Designing a minibinder against the iron-sulfur cluster assembly protein CyaY

Target sequence, CyaY: MSLSEARFHDLVDATQQALEDLFDESGLDLDMENSAGVLTVKFEGGAQLIFSRQEPLRQLWLADRSGGFHFDYDEDSGKWVCEKSEELLGEMLERIVWERAGEKLDFDEI

Starting binder sequence: MSERERLIRKLINQLKLLRKAIEVTNDDEFILEYIEIILPFVRMLGDEDVERKVEKARDMLKSGDPRFKSEADSIISEAISILRRMQ

Co-folded model of the target and the binder:
């Protein structure tokens, strides 16, 4: 069942804000930009994550050097679920951030 | 703002995101999926130059040859420039 346009944007906005807060509190040396609904995170060393949205699909998109991932929001769990792998966004980010920054951050609230 | 102006703004934003994806990831399938979402809106605009450039970039990216990624990115940048002059 598809989310309404407004609810989809509210969920993505809340997710991006939570990510910004988590990264800000992490102590990692990184640069963030949130512009036009897109969150970009650049780690020391130059690696980047891009969190964008595709409204017609009601999907949150993540681009990382290792790949691009499409997430559907699961209303029952309140979590973003990767379309192809069924991995949770938080699980994927824990792995990615460990690989890119050498730190284990807790993304359970994402 | 007119429907055409909204479409142009949307296309500029989407093409800028496409360029960023090209920069960030090596996932060619993801990049191609992204451009295929953009193409219907490019065709809706009806500008032959923009359409030709975006289609050429898609064809280059479909080749799977990483040497064409830089050239495809440059072509998308040119499409953005044309769109900005329409604003």
């Amino acid at each position: 069942m598809s989310l309404s346009e407004a609810r989809f944007h509210d969920l993505v906005d809340a997710t991006q804000q939570a990510l910004e807060d988590l990264f800000d509190e992490s102590g990692l040396d990184l640069d963030m930009e949130n512009s036009a609904g897109v969150l970009t995170v650049k780690f020391e060393g130059g690696a980047q994550l891009i969190f964008s949205r595709q409204e017609p699909l009601r999907q949150l998109w993540l681009a990382d050097r290792s790949g691009g991932f499409h997430f559907d929001y699961d209303e029952d769990s309140g979590k973003w679920v990767c379309e192809k792998s069924e991995e949770l966004l938080g699980e994927m980010l824990e792995r990615i951030v460990w690989e890119r920054a050498g730190e284990k951050l807790d993304f359970d609230e994402i | 703002m007119s429907e055409r102006e909204r479409l142009i703004r949307k296309l500029i934003n989407q093409l800028k995101l496409l360029r960023k994806a090209i920069e960030v990831t090596n996932d060619d399938e993801f990049i191609l999926e992204y451009i295929e979402i953009i193409l219907p809106f490019v065709r809706m605009l009806g500008d032959e130059d923009v359409e030709r450039k975006v289609e050429k970039a898609r064809d280059m990216l479909k080749s799977g040859d990483p040497r064409f990624k830089s050239e495809a990115d440059s072509i998308i940048s040119e499409a953005i420039s044309i769109l900005r002059r329409m604003q």

Every structure, gain, loss and neutral effect described here was estimated by computation, and none was measured.

Step 1. The change V24->W, in the binder's first helix, was predicted to destabilize the complex severely relative to the starting design, our initial reference. Valine had nestled among Q48, I50, A63 and D64 on the target's sheet. With tryptophan the binder could not be placed reliably, which suggests that the site had too little room for a large ring.

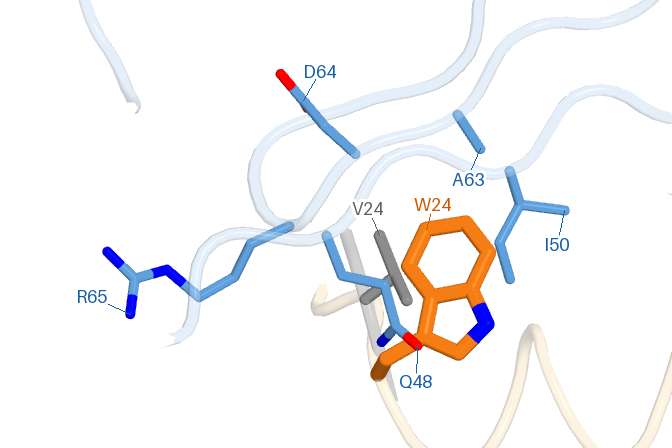
V24->W near target Q48, I50, A63 and D64, with the old side chain in gray, the new one in orange and target residues in blue. Throughout, dashed lines are the polar contacts of just the one model drawn; the text follows the consensus of the predictions, so the two can differ.

Step 2. I37->A, in the second helix, left predicted stability essentially unchanged. Isoleucine had rested against target W61, whereas alanine only grazed W61 and Q54. Contacts shifted elsewhere, including a new salt bridge from binder K10 to target E55, and these may have offset the loss. We kept the reference.

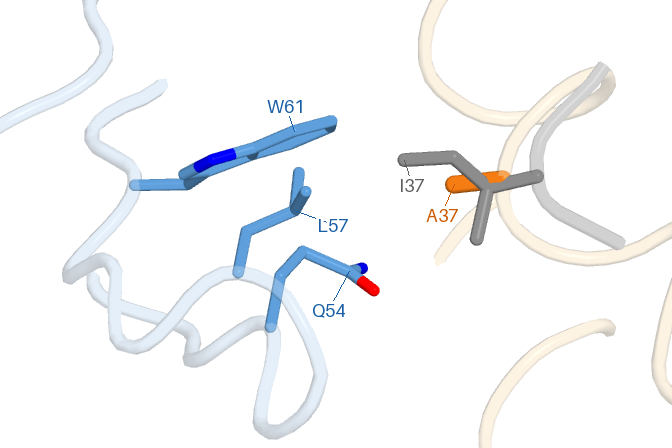
I37->A with target Q54, L57 and W61.

Step 3. E33->D, also in the second helix, was predicted to stabilize the complex. The glutamate had hydrogen-bonded to target H70, while the shorter aspartate lay against both H70 and W61. A closer fit may have outweighed the lost bond. This design became the reference.

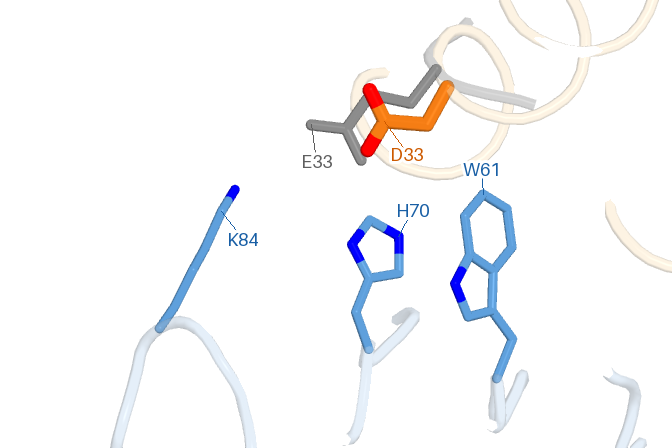
Binder E33->D with target W61, H70 and K84.

Step 4. Together, D27->Q, F30->L and D33->S were predicted to destabilize the complex greatly. In the reference, binder D27 reached from the loop between the helices to target G67 and G68, F30 covered W61, A63, G68 and H70, and D33 sat alongside. The variant gave no trustworthy binding arrangement, and we could not assign the loss to any single change.

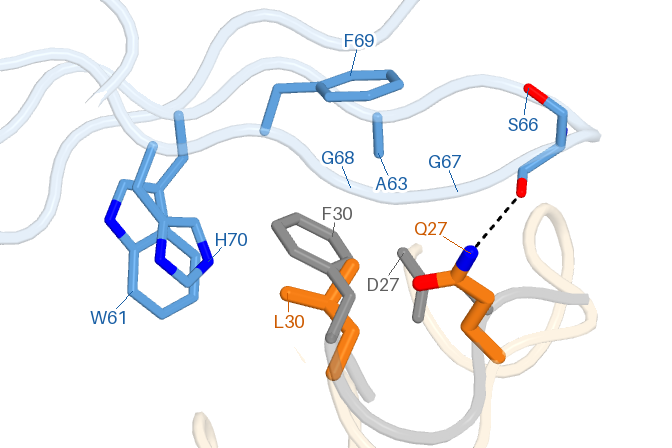
F30->L and D27->Q with target W61, A63, G67, G68 and H70.

Step 5. D27->E alone was predicted to destabilize the complex sharply. Yet glutamate, like aspartate, touched target G67 and hydrogen-bonded to the backbone of G68, so the contacts did not explain the result. Perhaps the extra methylene made the same bond harder to hold without straining the loop.

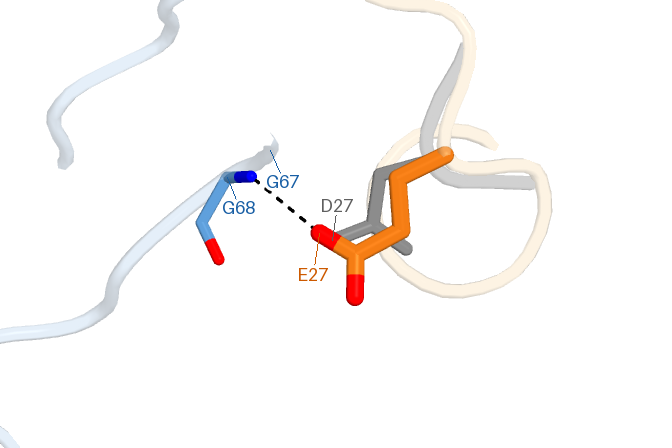
D27->E with target G67 and G68.

Step 6. For F30->S, the prediction was a large destabilization. The phenyl ring had spanned target W61, A63, G68 and H70, a patch where the small alanine and glycine leave space for a flat group. Serine could hardly cover that surface, and the model no longer settled on a credible complex.

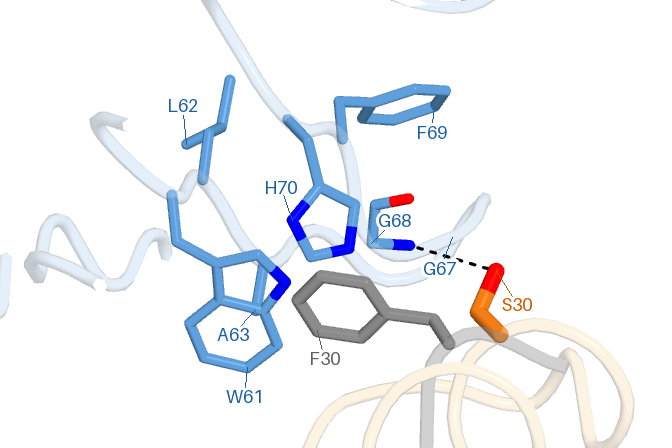
F30->S with target W61, A63, G68 and H70.

Step 7. F30->Q was predicted to destabilize the complex heavily as well, and the binder's position was again uncertain. Glutamine is longer than serine, but it is polar and flexible. Length alone apparently could not replace a ring lying between the target's W61 and H70.

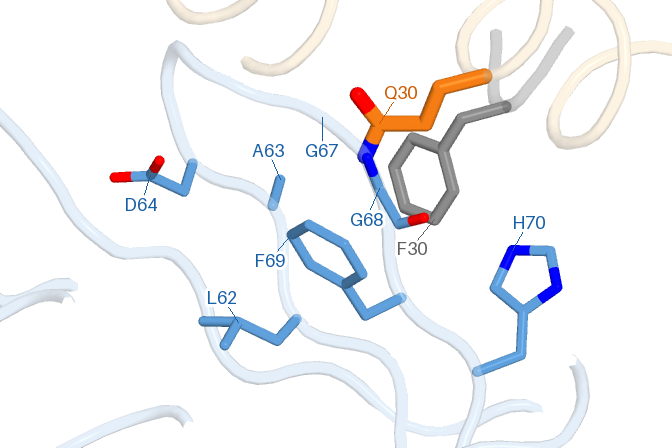
F30->Q with target A63, G68 and H70.

Step 8. K20->S, in the first helix, had no appreciable effect on predicted stability. Lysine had leaned on target I50, which serine scarcely reached, and the hydrogen bond from binder E23 to target Q48 disappeared. Neither interaction seemed essential here. The reference stayed as it was.

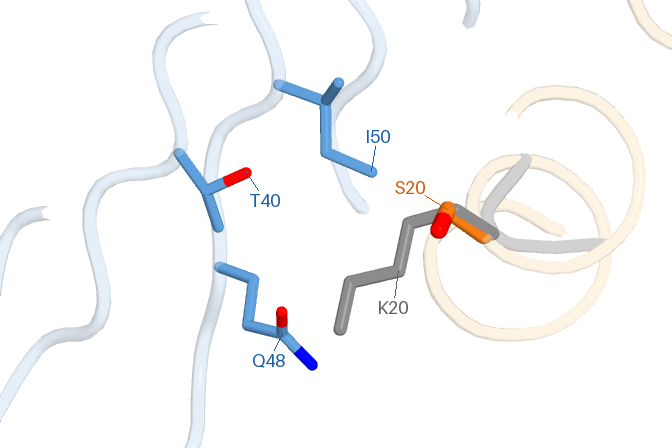
K20->S with target T40, Q48 and I50.

Step 9. The combination of Q14->R, F30->H and I37->L was predicted to destabilize the complex. R14 gave up the glutamine's hydrogen bond to target Q54. H30 stayed against target W61 and G68 and hydrogen-bonded to H70, but lost A63, while L37 kept Q54 and W61 but lost L57. The histidine ring may have preserved part of phenylalanine's role, although its effect was not isolated.

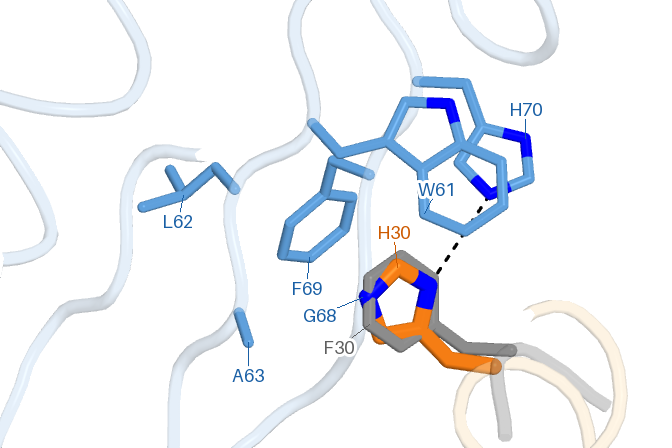
F30->H with target W61, A63, G68 and H70.

Step 10. With K20->V, the complex was predicted to be destabilized. Valine still touched target I50, and binder T25 and N26 gained hydrogen bonds to the backbone of target R65. The bond between binder E23 and target Q48 was lost, but serine had lost it too at no evident cost. The contacts thus gave no clear answer, though valine's branched side chain is generally a poor fit for a helix.

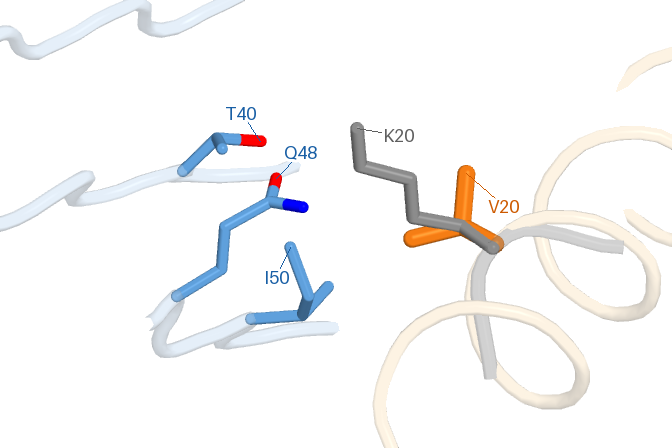
K20->V with target T40, Q48 and I50.

Step 11. A21->F, in the first helix, was predicted to stabilize the complex strongly. Alanine had made no lasting contact, whereas phenylalanine reached target I50, W61 and A63, probably filling a vacant hydrophobic space. Around it, binder N26 gained a backbone hydrogen bond with target R65, and binder Y34 traded a hydrogen bond to target S52 for contact with Q54. Binder D33 and I37 lost touch with target W61 and L57, respectively. We carried F21 forward with D33 as the new reference.

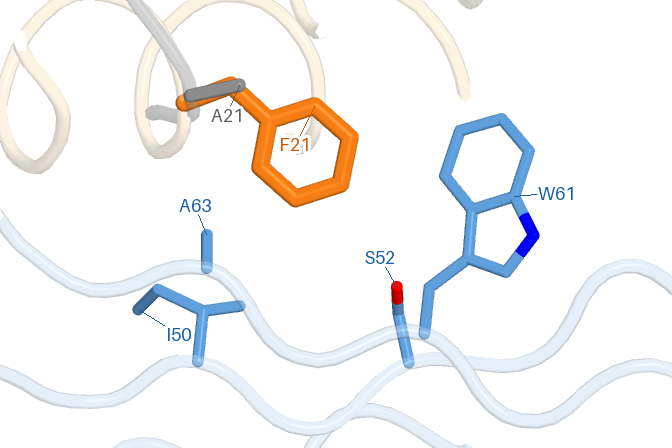
A21->F with target I50, S52, W61 and A63.

Step 12. F41->Y, farther along the second helix, was predicted to be neutral. Phenylalanine had no persistent partner on the target, and tyrosine merely brushed P56. The added hydroxyl seemed to have little to do at this edge of the interface, and the change was not kept.

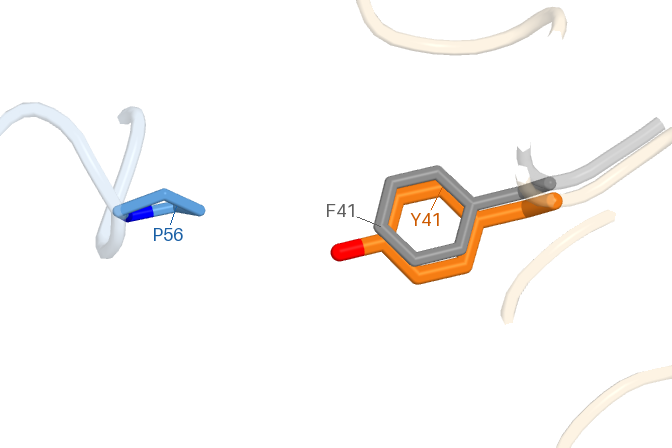
F41->Y with target P56.

Step 13. Made together, E23->I, D33->E and I37->R were predicted to stabilize the complex. I23 lost the glutamate's hydrogen bond to target Q48 and hardly met the target. Binder position 33, where aspartate now only skimmed target H70, regained its original glutamate, which bonded to H70 and lay against W61. R37 kept contact with target W61 and added L57, plausibly through the nonpolar stretch of its long side chain. No change could be credited alone, and all three entered the reference.

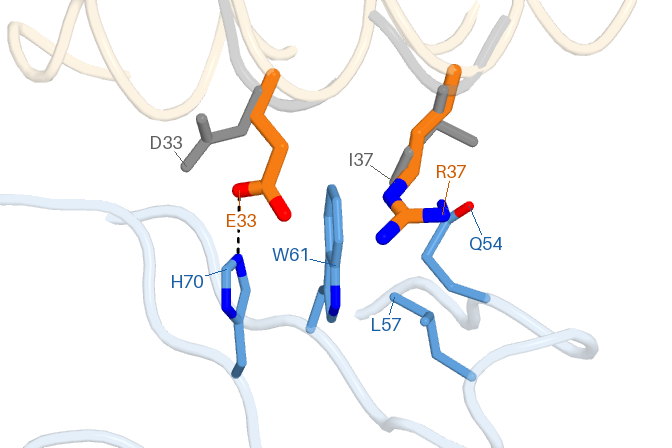
Binder I37->R and D33->E with target Q54, L57, W61 and H70.

Step 14. F30->I was predicted to destabilize the complex by a wide margin. Isoleucine held on to target W61 and G68 but missed A63 and H70, and binder V24 also lost A63. Taken with serine and glutamine, this suggested that the site needed the breadth of a flat ring as well as hydrophobicity.

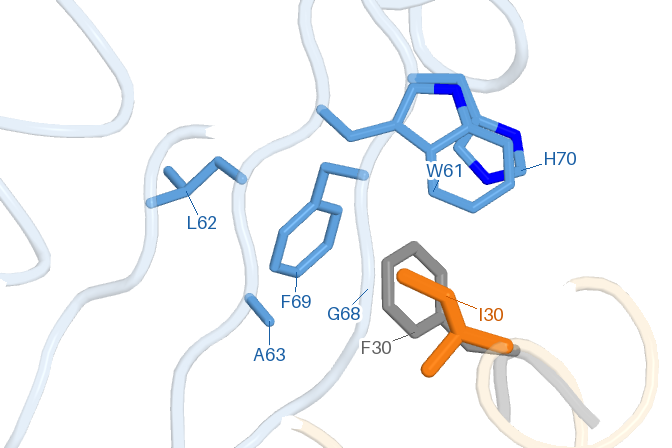
F30->I with target W61, A63, G68 and H70.

Step 15. Predicted stability hardly moved with V24->N. Asparagine retained target Q48 and I50, lost A63 and D64, and formed a backbone-to-backbone hydrogen bond with R65. Binder N13 also met target A36. Set beside tryptophan, this implied that size mattered more than polarity at position 24. Valine stayed in the reference.

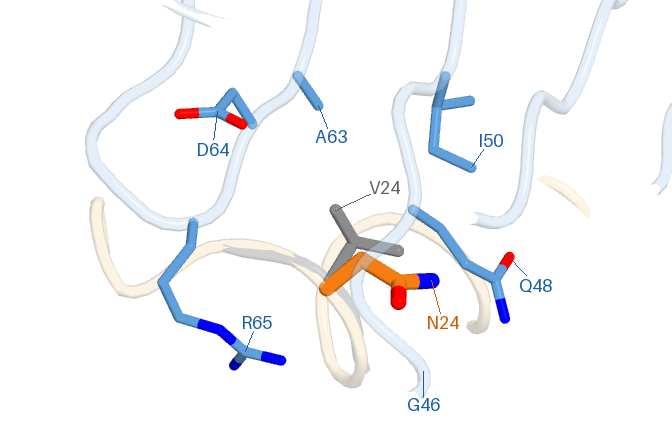
V24->N with target Q48, I50, A63, D64 and R65.

Step 16. A large destabilization was predicted when N26->S, D27->Y and R37->F were combined. S26 lost the backbone hydrogen bond with target R65, and Y27 still touched target G67 but no longer bonded to G68. F37 made no steady contact where arginine had met target L57 and W61. Loosening the loop was a plausible cause, but we could not separate it from the loss at position 37.

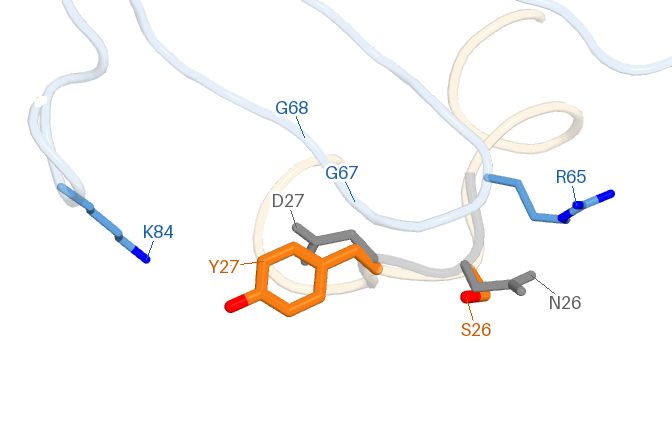
D27->Y and N26->S with target R65, G67 and G68.

Step 17. Y34->R, in the second helix, was predicted to destabilize the complex substantially. Tyrosine had lain against target Q54 and W61, and arginine kept only W61. Binder K20 also lost a hydrogen bond to target T40, and binder R37 lost contact with W61. The rigid ring may have supported its neighbors in a way that a flexible, charged chain could not.

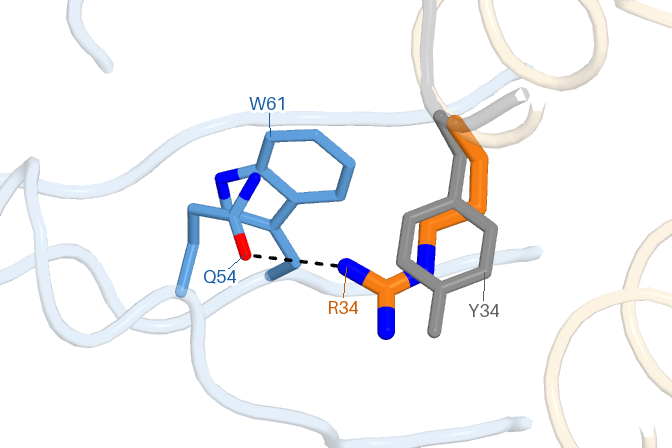
Y34->R with target Q54 and W61.

The best design overall came from step 13. It differed from the start by A21->F, E23->I and I37->R, had a confidently modelled interface, and was predicted to form a far more stable complex.

Final binder sequence: MSERERLIRKLINQLKLLRKFIIVTNDDEFILEYIERILPFVRMLGDEDVERKVEKARDMLKSGDPRFKSEADSIISEAISILRRMQ

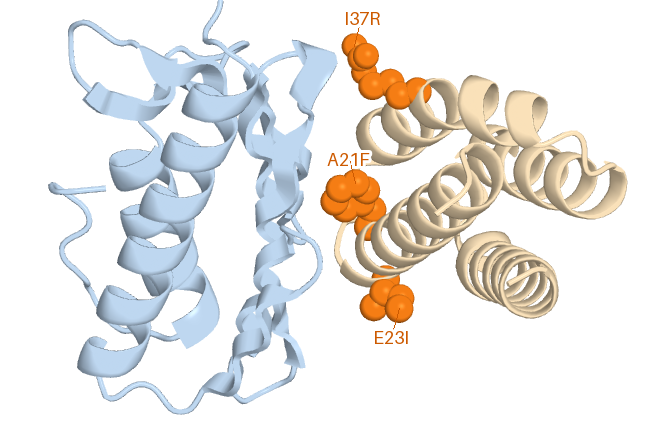
The whole final complex, with the target in pale blue, the binder in pale orange and side chains that differ from the start as orange spheres.

So what did this target want? The predictions favored aromatic coverage of its sheet: binder F21 over target I50, W61 and A63, F30 over W61, A63, G68 and H70, and Y34 against Q54 and W61. Beside these, they favored a compact residue at binder position 24, and a loop in which T25, N26 and D27 hydrogen-bonded to the target backbone at D64, R65 and G68.

Toward the edges, binder L17 covered target V38 and S52, and binder K20 touched target I50, bonded to T40 and formed a salt bridge with the target's E33, although serine had served as well in an earlier design. An acidic residue at binder position 33 suited target H70, with the preferred length possibly depending on its neighbors, and positions 37 and 41 allowed some variation. The predictions argued against tryptophan at 24, valine at 20, lengthening D27 even to glutamate, and giving up the ring at 30 or 34.